The target is an RNA polymerase sigma-70 region 4 domain-containing protein from Bacteria candidate phyla, possibly just one domain of it: MAKKWSEEDMGFLRNNFLYRSNGELAKHFGVTRKSIETKLRRMGLKRGDKLPRNRVETRKRLSAAQEQRLRKQAIKLLEAGLKSISIGKKKEAKWQLARVIREYPDIVDIASVAREYMQRLKTE

The starting binder is a nanobody of 115 residues: EVQLVESGGGLVQAGESLRLSCAASGSISSIIEMGWYRQPPGKQREGVAAIIADGYPFYAESVKGRFAISKANAKNTVYLQMNSLRPEDTAVYYCKVLNPIFLYWGQGTQVTVSS

Folding the sequences together gives this model.
């Protein structure tokens, strides 16, 4: 039986489709990757060629255990960078944030936050 | 699952103040960072203010000295105090939260500042 998509479900898709692979979204809703692909297409949600669409699809090739392990590592490094900011160590912070971006590109939400703080540091 | 509920938007005159709130429903064990973004009419979404876990704040240059971000950890809530509002502050304001599980966006709240 096909899934009935609530407004809450569609809101979740709008807010997360750029940050999560179709495999991750499918797991969240208990549906197939194809179901997610079809629903995103019907909603007109596109990941674009110049954005991390390929990185999002590459992320779906990681196992759940591998992604969880990489996510924990990326978070730890991001938190270290944010801590360095708060104690006035801007050079350390920039290096730590750059490492998040370079070493964890497939953890898209964490890498995107690292880029935001990198930009904030350039303007301070 | 976490939902963000924004409140406190509205219509005000230039020079007045508003306080936006962003409350996280559900279980948030830790917040890595939280922020406010705005999308002015016909423009791209831009960062306004952010706060990291230990309370260190960031501000866009255009709002420094007028806006203050704060958080109430016990309530999983972030606030944006907006003073000395100007017509160019007119925008839909969005809350964003990063925790270890997901990055969450609020639905947005309209702030309109008339001259």
């Amino acid at each position: 039986m096909a899934k009935k998509w609530s407004e809450e479900d569609m809101g979740f898709l709008r807010n997360n489709f750029l940050y999560r692979s179709n495999g991750e979204l499918a797991k969240h809703f208990g549906v197939t990757r194809k179901s997610i692909e079809t629903k995103l297409r019907r909603m007109g949600l596109k990941r674009g060629d110049k954005l991390p669409r390929n990185r999002v699809e590459t992320r779906k090739r990681l196992s759940a255990a591998q992604e969880q392990r990489l996510r924990k590592q990326a978070i730890k490094l991001l938190e270290a960078g944010l801590k360095s900011i708060s104690i006035g160590k801007k050079k350390e912070a920039k290096w730590q944030l750059a490492r998040v971006i370079r070493e964890y590109p497939d953890i898209v939400d964490i890498a995107s936050v690292a880029r935001e703080y990198m930009q904030r540091l350039k303007t301070e | 699952e976490v939902q963000l509920v924004e409140s406190g938007g509205g219509l005000v005159q230039a020079g007045e103040s508003l306080r936006l709130s962003c409350a996280a429903s559900g279980s948030i064990s830790s917040i890595i960072e939280m922020g406010w973004y705005r999308q002015p009419p016909g423009k791209q979404r831009e960062g306004v203010a952010a706060i990291i876990a230990d309370g260190y704040p960031f501000y866009a240059e255009s709002v420094k000295g007028r806006f203050a971000i704060s958080k109430a950890n016990a309530k999983n809530t972030v606030y944006l105090q907006m003073n000395s509002l100007r017509p160019e502050d007119t925008a839909v304001y969005y809350c964003k939260v990063l925790n270890p599980i997901f990055l969450y966006w609020g639905q947005g709240t309209q702030v309109t500042v008339s001259s």

Numbering runs sequentially along each chain, without an antibody scheme. The site is largely helical, with the target's Ile75, Leu82, Ile85, Val113 and Tyr117 offering hydrophobic surface among charged Arg71, Glu79, Glu116 and Arg120. Every structure and change in binding here comes from computation, unconfirmed by experiment. Each design is compared with the best so far, the parent sequence, and only a predicted improvement is carried forward.

Take I101W in CDR3, where isoleucine hydrogen-bonds through its backbone to target Arg20 and Arg71. Would you keep this design or drop it?

Result: Either way; predicted binding hardly shifts, so the parent sequence stands. Tryptophan retains both bonds, which need no particular side chain.

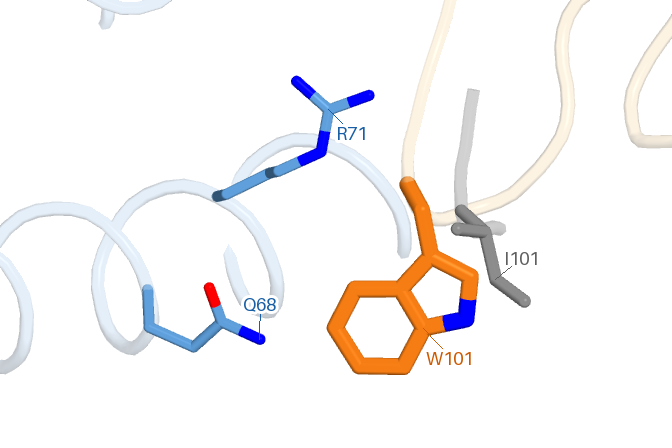
I101W beside target Gln68 and Arg71, with the old side chain gray, the new one orange and target residues blue. Dashes in these pictures mark polar contacts in a single prediction; the text counts only contacts that most of the models share.

Next is F58Y/L98D. Phe58 in CDR2 lies against target Ile85, Tyr117 and Arg120, and Leu98 in CDR3 against target Ile110 and Val113. Does the pair help or hurt?

Result: It hurts predicted binding badly, and no reliable placement emerges. Burying a charge or adding a hydroxyl against hydrophobic surface could each be costly, but we cannot separate them.

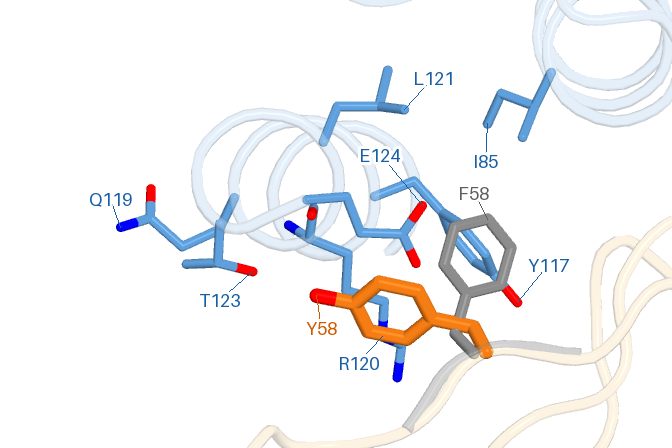
F58Y laid onto the earlier design's pose, near target Ile85, Tyr117, Arg120 and Glu124.

F102G removes a CDR3 ring that rests on target Phe12 and Arg20. Briefly, what happens to binding?

Result: It is predicted to improve, and F102G joins the parent sequence. Glycine only grazes target Arg71 and Asp109, so contacts do not explain the gain; perhaps the loop settles more easily.

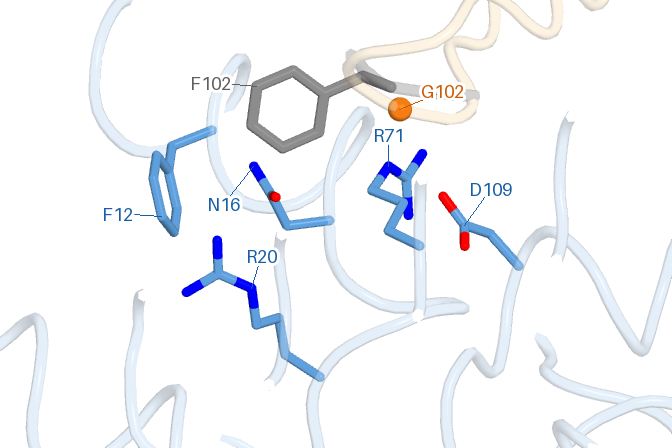
F102G with target Phe12, Arg20, Arg71 and Asp109.

In CDR3, Pro100 makes a backbone hydrogen bond to target Arg71. Would you keep P100I or drop it?

Result: Either way; computed binding is about the same. Isoleucine preserves the bond and reaches target Ile75, while binder Ile32 loses target Glu79. Extra hydrophobic contact here apparently buys little.

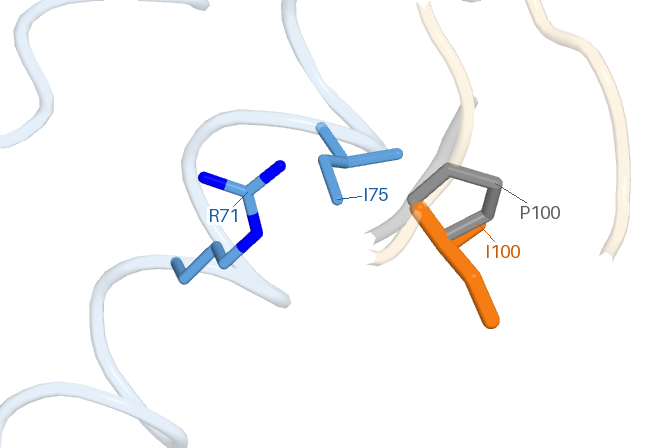
P100I with target Arg71 and Ile75.

Now give that same proline, bonded to target Arg71, a small polar replacement. Does P100S help or hurt?

Result: Neither, by prediction. The backbone bond survives again, suggesting that the proline ring is dispensable.

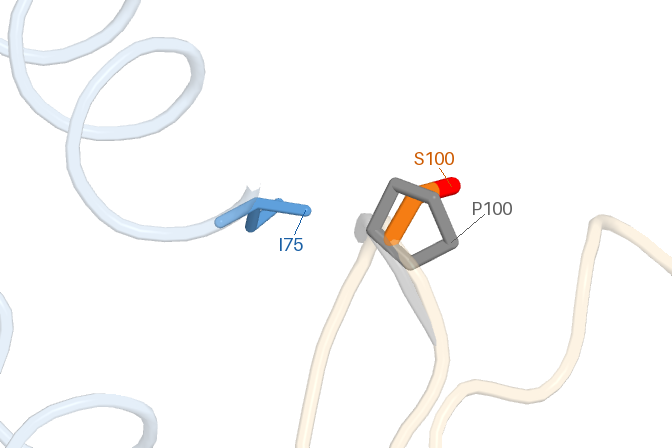
P100S with target Ile75.

Leu103 in CDR3 sits against target Tyr19 and Asp109. What does L103F do to binding?

Result: It impairs predicted binding. Phenylalanine adds contact with target Val113 and a backbone hydrogen bond to target Asn16, but binder Ile32 and Glu33 lose their contacts with target Glu79 and Val113, respectively. The larger ring may gain its place at CDR1's expense.

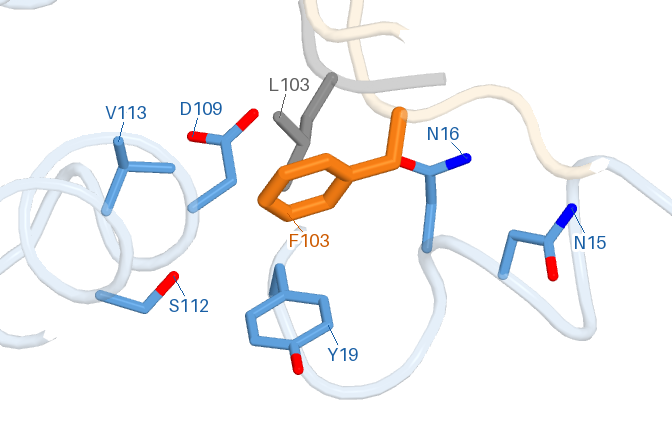
L103F with target Asn16, Tyr19, Asp109 and Val113.

Consider D54S/P100R. Asp54 in CDR2 hydrogen-bonds to target Ser86, and the binder's Pro100 backbone to target Arg71. Keep the pair or drop it?

Result: Either way; modelled binding holds level, and neither mutation is adopted. Arginine adds contact with target Ile75 and a salt bridge to target Glu79, while serine loses the bond to Ser86. A gain and a loss may cancel.

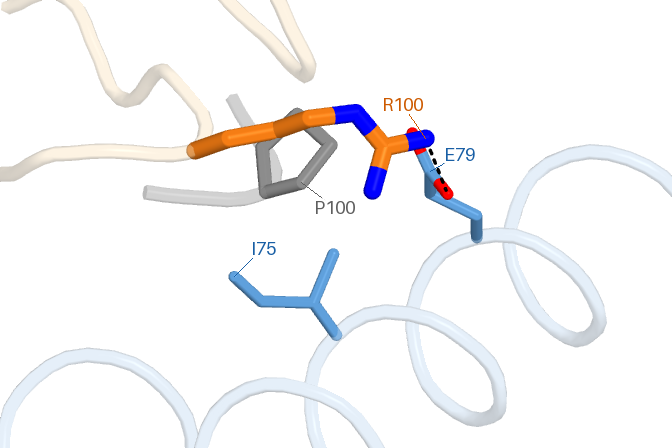
P100R with target Ile75 and Glu79.

In I52M/I101V, CDR2's Ile52 starts against target Leu82 and Tyr117, and CDR3's Ile101 has a backbone bond to target Arg71. Do these mutations help or hurt?

Result: Neither, as computed. Methionine also reaches target Ile85 and Ser86, valine keeps the backbone bond, and the binder shifts. Both replacements are hydrophobic and plausibly do the old jobs.

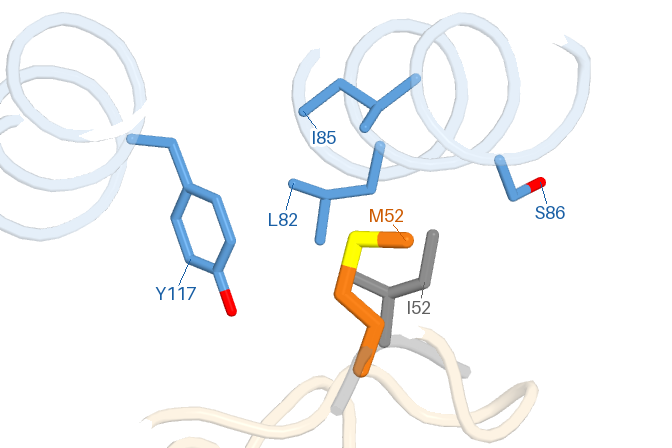
I52M with target Leu82, Ile85, Ser86 and Tyr117.

Now take P100R alone, replacing the proline whose backbone bonds to target Arg71. Briefly, its effect on binding?

Result: Predicted binding improves, and P100R enters the parent sequence. Arginine keeps the bond, lies along target Ile75 and forms a salt bridge with target Glu79. Since isoleucine reaches Ile75 without benefit, the charge probably matters. The comparison also suggests that D54S masks this gain in the earlier pair.

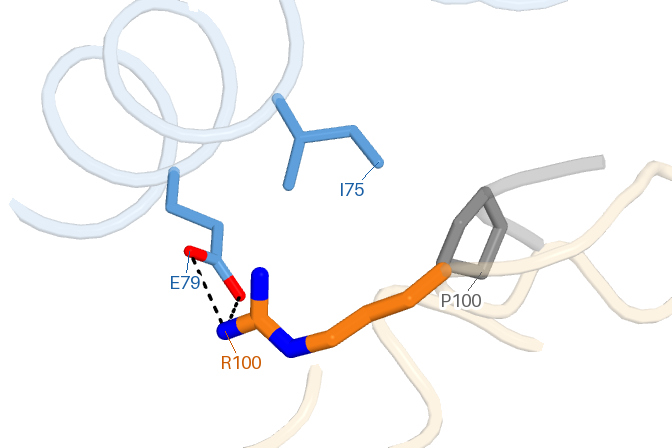
P100R beside target Ile75 and Glu79.

Turn to F58L/Y59N in CDR2. Phe58 touches target Ile85, Tyr117 and Arg120, whereas binder Tyr59 has no lasting contact. Would you keep this design or drop it?

Result: Either way; expected binding barely moves, so the parent sequence stays. Leucine holds target Ile85 and Tyr117 but loses Arg120, and asparagine finds no steady partner. The binder shifts and sheds hydrogen bonds, so the contacts leave the tie unexplained.

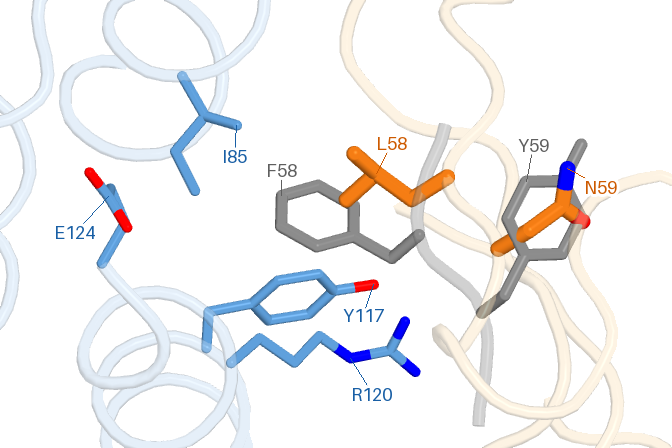
F58L/Y59N with target Ile85, Tyr117, Arg120 and Glu124.

Ile32 in CDR1 leans on target Ile75. Does I32E help or hurt?

Result: It hurts, according to the prediction. Glutamate lands beside target Glu79, the binder moves, and its Leu98 leaves target Ile110 and Val113. Repulsion between the two carboxylates is a likely cause.

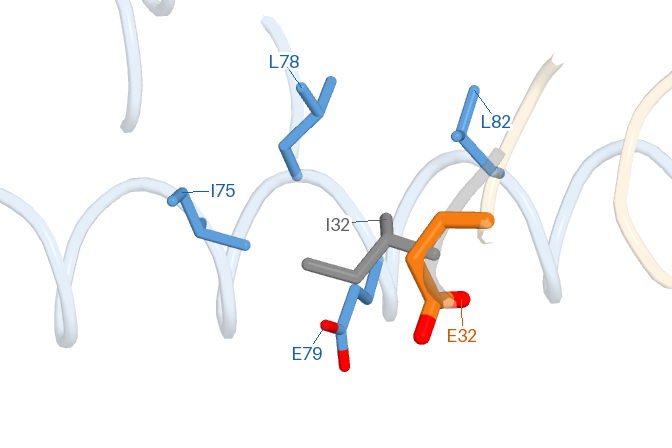
I32E with target Ile75, Leu78, Glu79 and Leu82.

Return to binder Leu103, against target Tyr19 and Asp109. What does L103V mean for binding?

Result: No clear effect is predicted. Valine keeps Asp109 but gives up Tyr19 as the pose adjusts. This position seems to accept a smaller aliphatic group more readily than an aromatic ring.

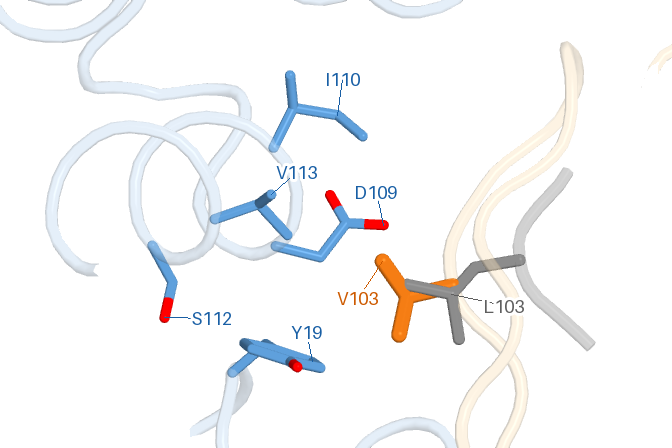
L103V with target Tyr19, Asp109 and Val113.

Try E33I/I52V. Glu33 in CDR1 touches target Val113 and hydrogen-bonds to target Tyr117, while binder Ile52 meets target Leu82 and Tyr117. Keep it or drop it?

Result: Drop it; modelled binding suffers. Isoleucine at 33 touches Tyr117 without the hydrogen bond, and valine scarcely reaches Leu82 in the shifted pose. Thinner packing may be responsible, though neither mutation is isolated.

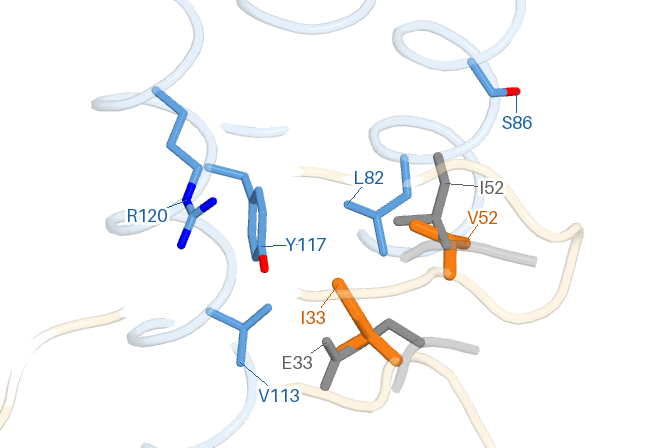
E33I/I52V with target Leu82, Val113 and Tyr117.

Binder Asp54 still hydrogen-bonds to target Ser86. Does D54Y help or hurt?

Result: It hurts computed binding. Tyrosine spreads over target Leu82, Lys83 and Ser86, but the hydrogen bond goes and the binder shifts. Together with D54S, this suggests that aspartate's polar contact is worth more than added surface.

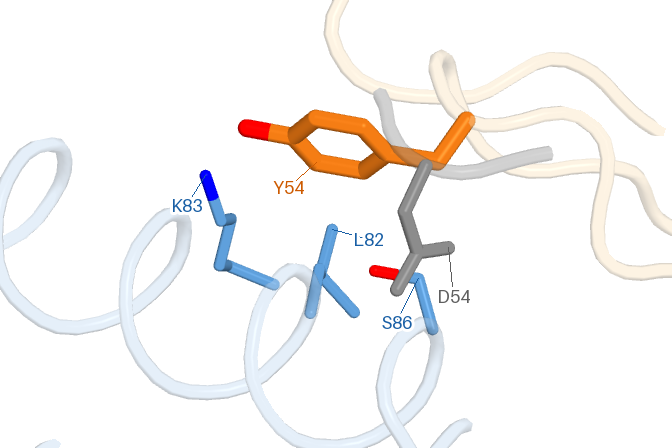
D54Y with target Leu82, Lys83 and Ser86.

I32L/E33A changes neighbors in CDR1: Ile32, on target Ile75, and Glu33, which touches target Val113 and bonds to target Tyr117. Briefly, what becomes of binding?

Result: It is predicted to improve, and both mutations join the parent sequence. Leucine rests against target Glu79, while alanine only brushes target Leu82 and Tyr117. The binder resettles, its framework Gln39 bonding to the target's Lys46 backbone and its Arg45 meeting target Phe17 and Leu18. That new seating may explain the gain, which we can credit only to the pair.

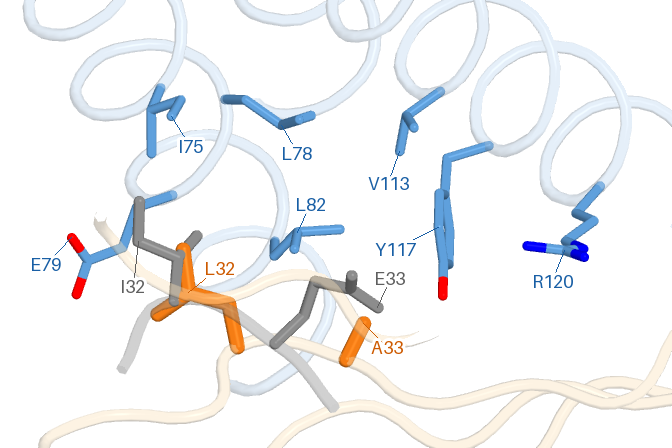
I32L/E33A with target Ile75, Glu79, Leu82, Val113 and Tyr117.

Consider A50V/F58Y in CDR2. Ala50 lightly contacts target Tyr117 and Arg120, and binder Phe58 now fits against target Ile85, Tyr117, Arg120 and Glu124. Would you keep this design or drop it?

Result: Drop it; predicted binding falls steeply. Valine presses on Tyr117, the new tyrosine loses Ile85, and binder Tyr37 loses its hydrogen bond to target Arg120. Crowding is plausible. Both designs containing F58Y fare very poorly, casting suspicion on the hydroxyl without isolating it.

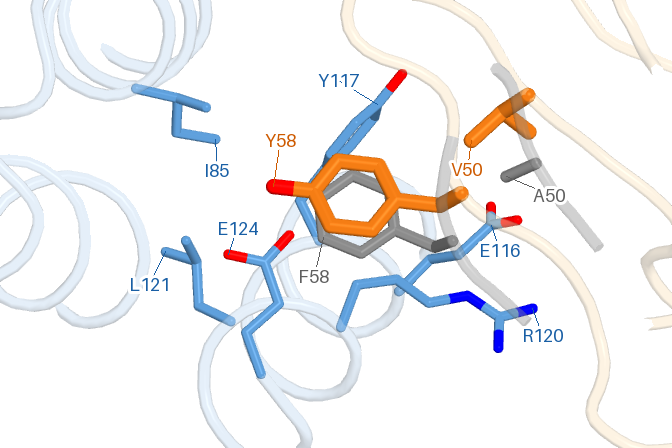
A50V/F58Y with target Ile85, Tyr117, Arg120 and Glu124.

F58L alone replaces that same ring against target Ile85, Tyr117, Arg120 and Glu124. Does it help or hurt?

Result: It hurts modelled binding. Leucine keeps only Ile85 and Tyr117, and binder Tyr37 and Tyr56 lose hydrogen bonds to target Arg120 and Glu124, respectively. Given the earlier tie for F58L/Y59N, the ring may matter more in the present pose, or Y59N may compensate.

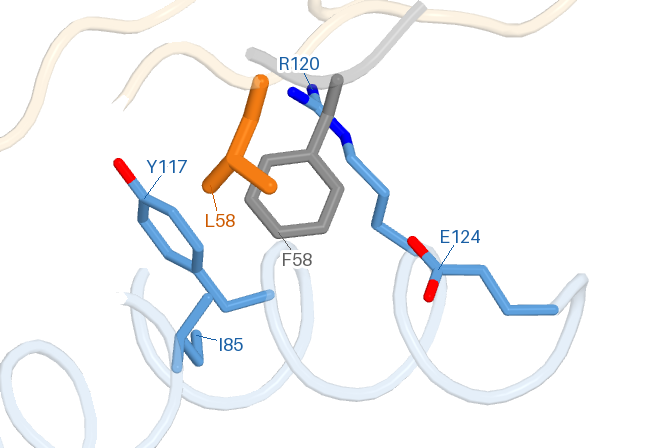
F58L with target Ile85, Tyr117, Arg120 and Glu124.

Binder Ile52 now nestles among target Ile85, Ser86 and Tyr117. What does I52N do to binding?

Result: It severely impairs predicted binding. Asparagine hydrogen-bonds to target Ser86 and the target's Leu82 backbone, but gives up the hydrophobic packing, and binder Gln39 and Arg45 lose the contacts they had gained. The new bonds probably cannot repay the cost of taking an amide out of water.

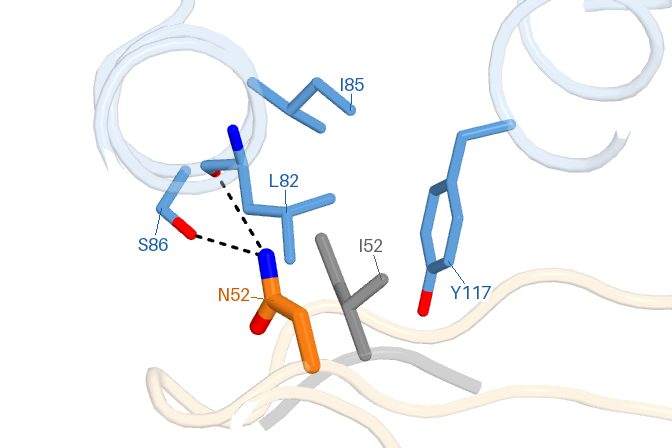
I52N with target Leu82, Ile85, Ser86 and Tyr117.

The best design overall carries I32L/E33A/P100R/F102G, has a confidently modelled interface and is predicted to bind far better than the start: EVQLVESGGGLVQAGESLRLSCAASGSISSILAMGWYRQPPGKQREGVAAIIADGYPFYAESVKGRFAISKANAKNTVYLQMNSLRPEDTAVYYCKVLNRIGLYWGQGTQVTVSS

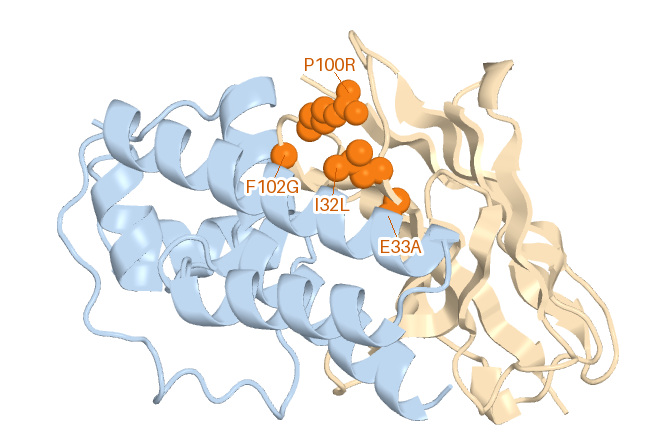
The whole final complex, with the target pale blue, the binder pale orange and side chains that differ from the start as orange spheres.

So what does this target want from a binder? The predictions favor a sizeable hydrophobic side chain at binder position 52 and phenylalanine at 58, both against target Ile85 and Tyr117. Around these, they favor aspartate at 54 for target Ser86 and arginine at 100 for target Glu79. They also favor glycine at 102, an aliphatic residue at 103, and leucine at 32 paired with alanine at 33, while position 101 tolerates other hydrophobic residues.

Unmutated binder positions complete the modelled interface: Tyr37 and Lys96 engage target Glu116, and Arg45 and Trp105 cover the patch around target Leu18.

The predictions discourage a negative charge at binder position 32, a polar amide at 52, and aromatic bulk at 54 or 103. They also disfavor E33I/I52V and, strongly, F58Y combined with either A50V or L98D.